User: The target is a bacterial four helix bundle protein: MLRTYQDLKVWQKAYALCLRVYKVTRIFPAEERYGLTSQMRRAAISIPCNIAEGYGRKTRKEYVQALYIAYGFNCVLETHVLWAVYLGYIASEGMKGLEEEIREVERMLKGLISSLESKE
The starting nanobody is: QVQLVETGGGLVQPGGSLRLSCTASGFTSSSSIEYWVRQAPGKGLEWLSEIVPALGLTSYADSVKGRFTISRDNAKNTLYLQMNSLQPDDTAVYFCAKDVFGPGPGSEDMEYWGQGTQVTVSS

Model: Every structure and outcome here is predicted, and none is measured.

User: Numbering each chain sequentially, is the nanobody's L55F/F101H variant a weaker or stronger partner for the target?

Model: Weaker, the predictions suggest. In the starting design, our reference, binder Leu55 rests against target Tyr15, Pro48 and Cys49, and binder Phe101 against target Arg42 and Ile45. The candidate has no reliable pose, so explanations are inferences: phenylalanine may crowd the first patch, while histidine offers the second less hydrophobic surface.

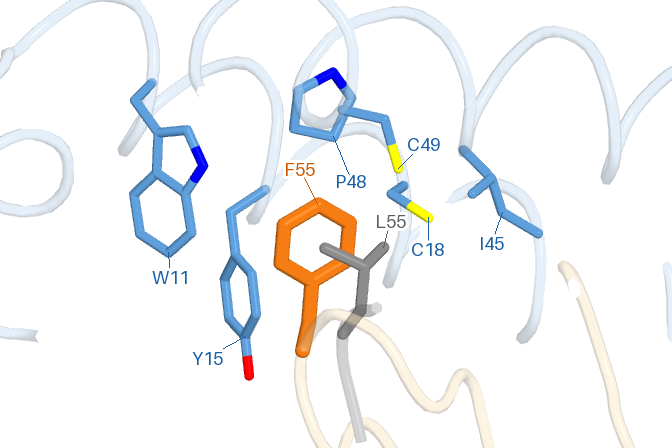
L55F, with the old side chain gray, the new one orange, and target residues including Tyr15, Pro48 and Cys49 blue. In every panel, a dashed line is a polar contact in that particular model; some don't hold up in repeat predictions, and the text doesn't count them.

User: Does P53E/L55V/M110K raise, lower or preserve binding?

Model: It lowers predicted binding, and its placement is uncertain. Binder Pro53 and Met110 have no steady contacts to lose. The shorter valine may fail to span Leu55's patch, though removing proline could also loosen CDR2.

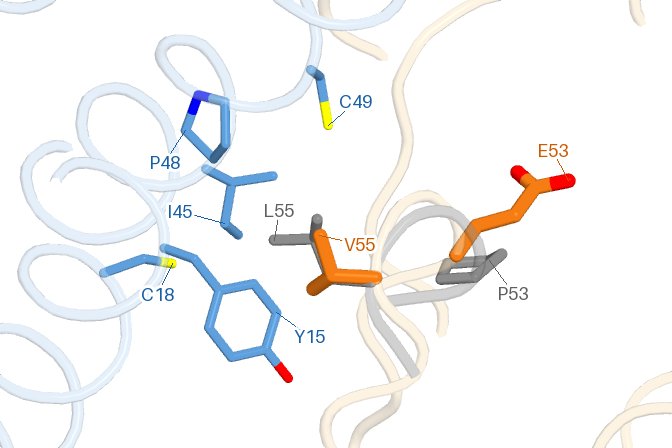
L55V and P53E overlaid on the reference pose, near target Tyr15, Pro48 and Cys49.

User: What verdict would you give D99L/F101V?

Model: Unfavourable; computed binding goes down, with no dependable pose. Binder Asp99 only grazes target Ser38, whereas Phe101 covers target Arg42 and Ile45. Valine is hydrophobic too, but may lack the ring's reach.

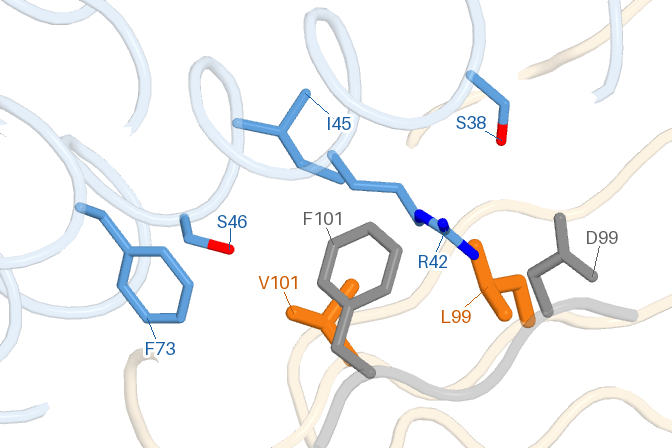
F101V and D99L beside target Ser38, Arg42 and Ile45.

User: Is Y35V/G102R/G104A a weaker or stronger partner?

Model: Weaker, as modelled. Binder Tyr35 brushes target Tyr34, and both glycines skim target Phe73. These faint contacts explain little, and the new ones are unresolved. CDR3 may need glycine's flexibility.

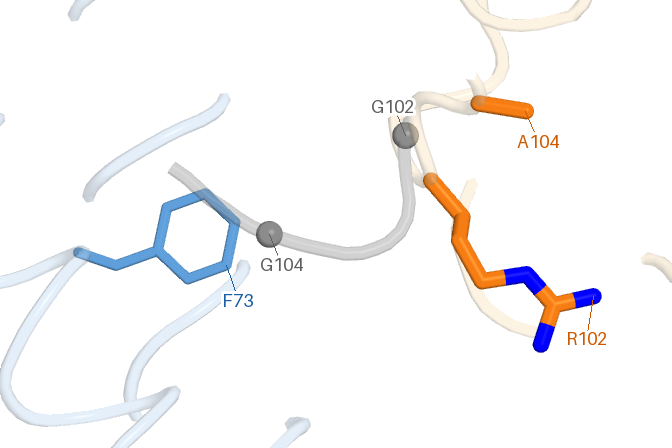
G102R and G104A overlaid on the reference pose, beside target Phe73.

User: What does V52K/G104V/P105W do to binding?

Model: It lowers expected binding. Binder Val52 meets target Ile45, and binder Pro105 nestles against target Gly72, Phe73 and Val76. No clear pose emerges, but lysine could bury a charge, while valine and tryptophan could distort a compact turn.

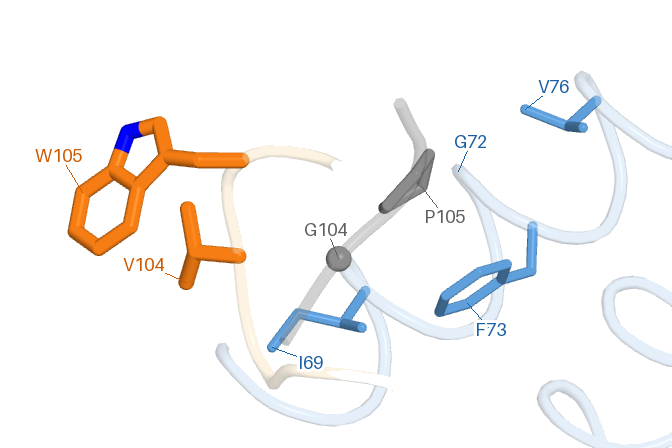
P105W and G104V overlaid on the reference pose, near target Gly72, Phe73 and Val76.

User: How would you judge S31V/P105N/S107E?

Model: Unfavourable; predicted binding falls. Binder Ser31 scarcely reaches target Cys49, and binder Ser107 has a backbone hydrogen bond with target Arg42. Polar asparagine may suit Pro105's hydrophobic patch poorly, but the candidate cannot be placed reliably.

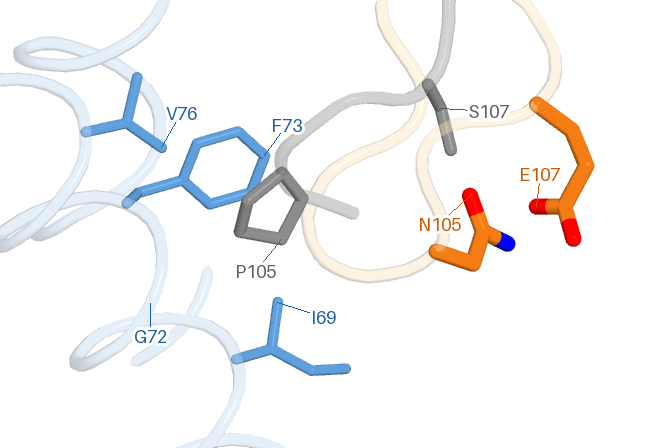
P105N and S107E overlaid on the reference pose, with target Gly72, Phe73 and Val76.

User: Does A54T/L55F/F101A make a weaker or stronger partner?

Model: Weaker, by prediction, and without a settled pose. Binder Ala54 only brushes target Cys49, so the other replacements are likelier causes. Alanine removes the ring covering target Arg42 and Ile45, and phenylalanine may again fit Leu55's place badly.

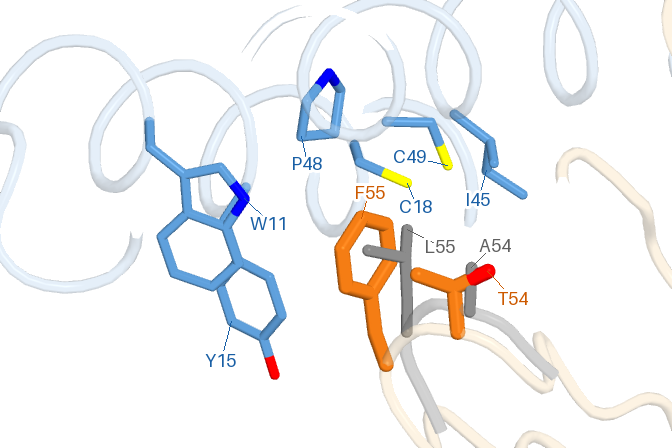
L55F and A54T near target Tyr15, Pro48 and Cys49.

User: Does Y35A/F101Q/D109Q raise, lower or preserve binding?

Model: It lowers computed binding. Target Arg42 lies against binder Phe101 and forms a salt bridge with binder Asp109. The new geometry is uncertain, but glutamines supply neither ring nor charge. Shortening binder Tyr35 may also contribute.

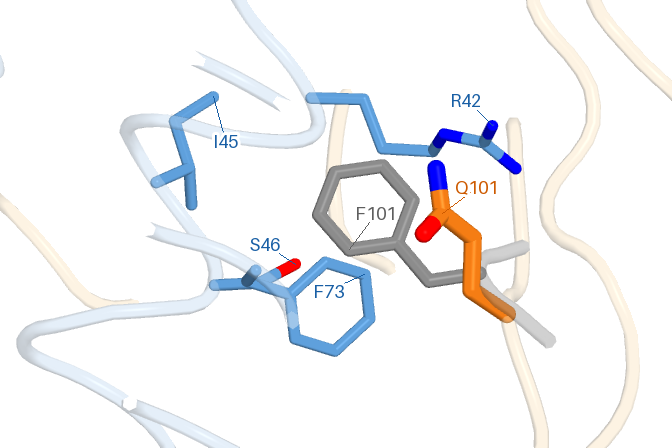
F101Q overlaid on the reference pose, beside target Arg42 and Ile45.

User: What is your verdict on L55Q/S107K/D109E?

Model: Unfavourable; modelled binding drops, with no trustworthy pose. Glutamine makes Leu55's hydrophobic position polar, lysine may repel target Arg42, and glutamate lengthens that arginine's salt-bridge partner. The starting design remains the reference.

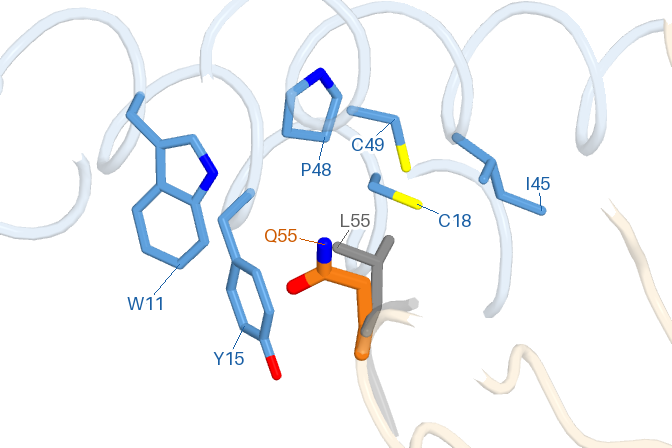
L55Q overlaid on the reference pose, near target Tyr15, Pro48 and Cys49.

User: Is S59D/S107E a weaker or stronger partner?

Model: Far stronger, the predictions suggest, and it becomes the reference. Binder Ser59 touches target Tyr22 and hydrogen-bonds to target Arg26. Asp59 keeps the tyrosine contact and forms salt bridges with target Arg26 and Arg41. Binder Glu107 gives up serine's backbone hydrogen bond to target Arg42 and finds no steady partner. A carboxylate between two arginines is therefore the likelier source of the gain, although neither replacement is tested alone.

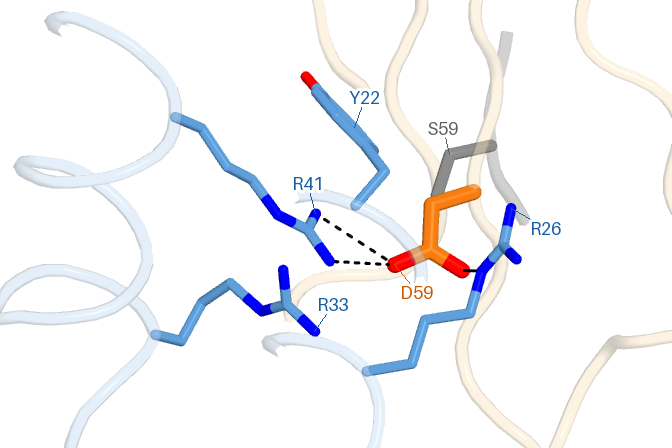
S59D among target Tyr22, Arg26, Arg33 and Arg41.

User: What does E50F/L55Y do to binding against this reference?

Model: It lowers predicted binding sharply. Binder Glu50 hydrogen-bonds to target Tyr22 and pairs with target Arg33 and Arg41, bonds that phenylalanine cannot make. Binder Leu55 here fits among target Tyr15, Cys18, Ile45 and Pro48, where tyrosine may be too bulky. With no credible pose, either could be responsible.

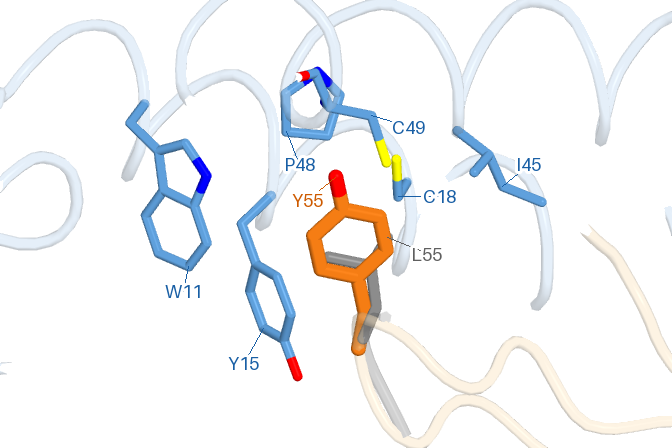
L55Y overlaid on the reference pose, near target Tyr15, Cys18, Ile45 and Pro48.

User: How would you judge I33M/D109G?

Model: Very unfavourable; computed binding goes far down. Binder Ile33 sits against target Ile45, whereas Met33 merely grazes target Tyr22. Gly109 loses aspartate's packing and salt bridge with target Arg42. Binder Val52 and Leu57 also lose contact with target Tyr22 and Cys18, respectively, suggesting that the disturbance spreads to CDR2.

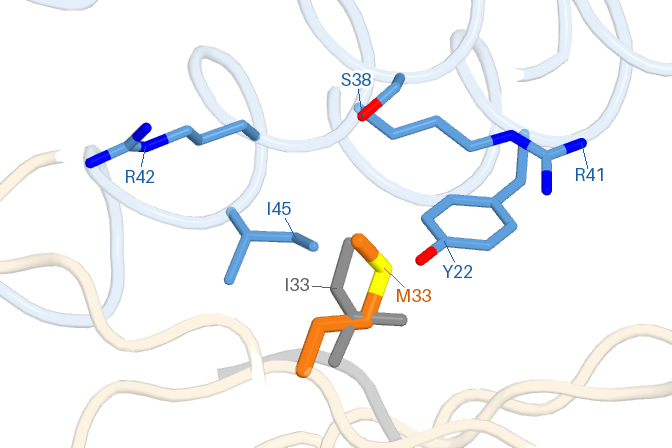
I33M with target Tyr22, Arg41, Arg42 and Ile45.

User: Is S31D/P103E/M110K a weaker or stronger partner?

Model: Weaker, as modelled. Binder Asp31 makes fuller contact with target Cys49 than serine does. However, Glu103 trades proline's backbone hydrogen bond to target Asn50 for glancing contacts with target Ile69 and Phe73. Binder position 110 has no steady contact before or after. Elsewhere, binder Leu55 gains target Cys49, but both it and Leu57 lose target Cys18, which may outweigh the gains.

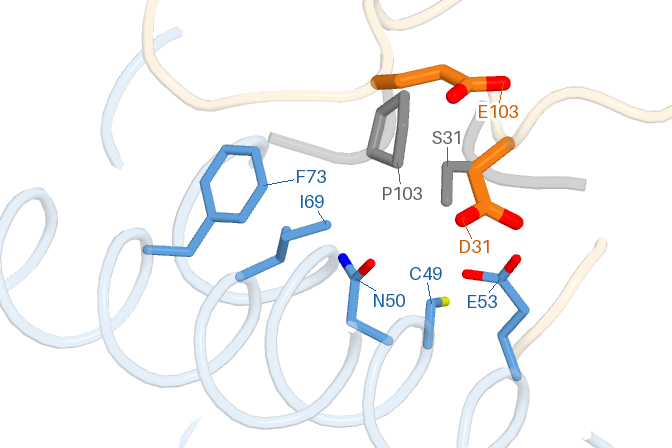
P103E and S31D with target Cys49, Asn50, Ile69 and Phe73.

User: Does I33M/D59S raise, lower or preserve binding?

Model: It greatly lowers expected binding and leaves no convincing pose. Serine cannot keep Asp59's salt bridges to target Arg26 and Arg41. That fits an important role for the charge, but methionine may also spoil the contact with target Ile45.

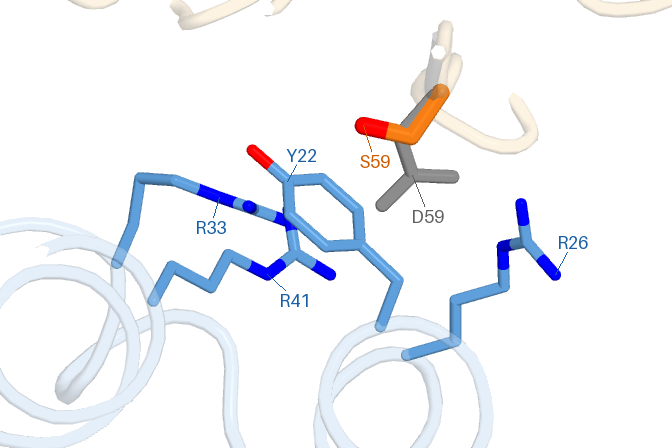
D59S overlaid on the reference pose, among target Tyr22, Arg26 and Arg41.

User: What verdict would you give S31D/D99Q/P103E?

Model: Favourable; predicted binding goes up, making this the reference. Binder Asp31 again meets target Cys49, and Glu103 again gives up the bond to target Asn50. Binder Asp99 has a salt bridge with target Arg42 in the outgoing reference. Gln99 only brushes that arginine and target Ser38, while binder Gly102 gains a backbone hydrogen bond to the arginine. Binder Leu55 exchanges target Cys18 for Cys49, and binder Val52 loses target Tyr22.

The difference from S31D/P103E/M110K must come from adding Gln99, keeping Met110, or both. Glutamine may let CDR3 settle differently around target Arg42, but the contacts do not clearly explain the gain.

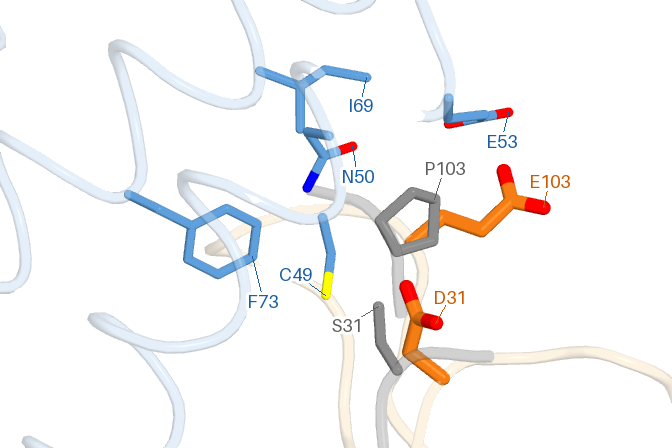
P103E and S31D near target Cys49, Asn50, Ile69 and Phe73.

User: Is Y35F/D59N/P105T a weaker or stronger partner?

Model: Much weaker, by prediction, with its placement unresolved. Asparagine resembles Asp59 in shape but lacks the charge that pairs with target Arg26 and Arg41. Binder Tyr35, now resting on target Tyr34, also loses its hydroxyl, and threonine replaces the rigid proline against target Gly72 and Phe73. Charge may thus be only part of the cause.

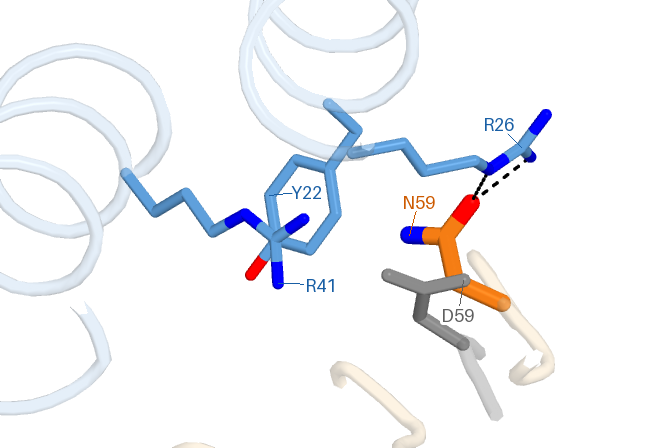
D59N beside target Tyr22, Arg26 and Arg41.

User: What does I33L/L55Y do to binding?

Model: It lowers computed binding steeply, and no reliable pose emerges. Leucine branches differently from Ile33 and may fit target Ile45 less well. Tyrosine may crowd Leu55's site among target Tyr15, Ile45, Pro48 and Cys49, disturbing the backbone hydrogen bond with Tyr15.

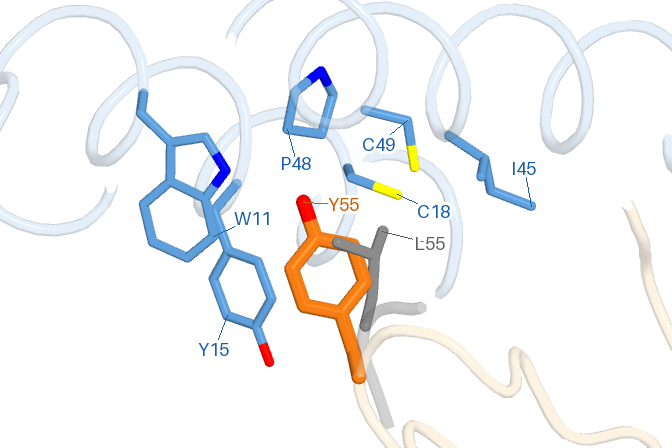
L55Y overlaid on the reference pose, among target Tyr15, Ile45, Pro48 and Cys49.

User: Which design comes out best, and what does this target want from a binder?

Model: The best carries S31D/S59D/D99Q/P103E/S107E and is predicted to bind far better than the start, with a confidently modelled interface: QVQLVETGGGLVQPGGSLRLSCTASGFTSSDSIEYWVRQAPGKGLEWLSEIVPALGLTDYADSVKGRFTISRDNAKNTLYLQMNSLQPDDTAVYFCAKQVFGEGPGEEDMEYWGQGTQVTVSS

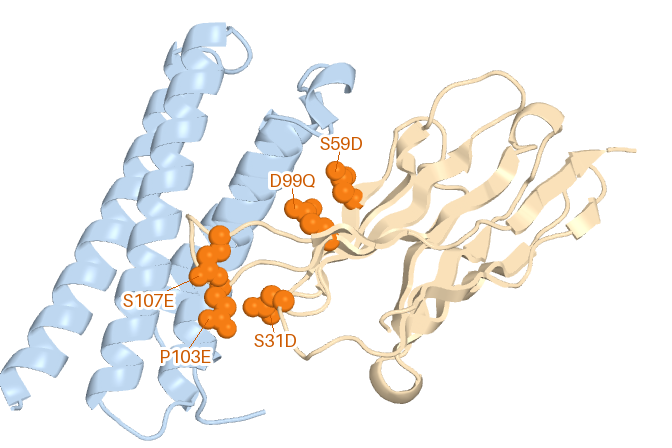
The final complex, with the target pale blue, the binder pale orange and side chains that differ from the start as orange spheres.

The predictions favour acidic side chains facing the target's arginines: binder Asp59 with Arg26 and Arg41, Glu50 with Arg41, and Asp109 with Arg42. Placement seems to matter, since the best design does without the charge at binder position 99.

They also favour closely fitted hydrophobic groups. Binder Ile33, Val52 and aromatic Phe101 surround target Ile45. Binder Leu55 covers target Tyr15, Pro48 and Cys49, binder Leu57 lies along target Tyr15, Cys18, Leu19 and Tyr22, and binder Pro105 rests on target Gly72 and Phe73.

Candidates fare worse when they neutralise binder positions 50, 59 or 109, make Leu55 aromatic, shorter or polar, or replace Ile33, Phe101 or Pro105. Because every candidate combines replacements, these are patterns to avoid rather than proven effects of single residues.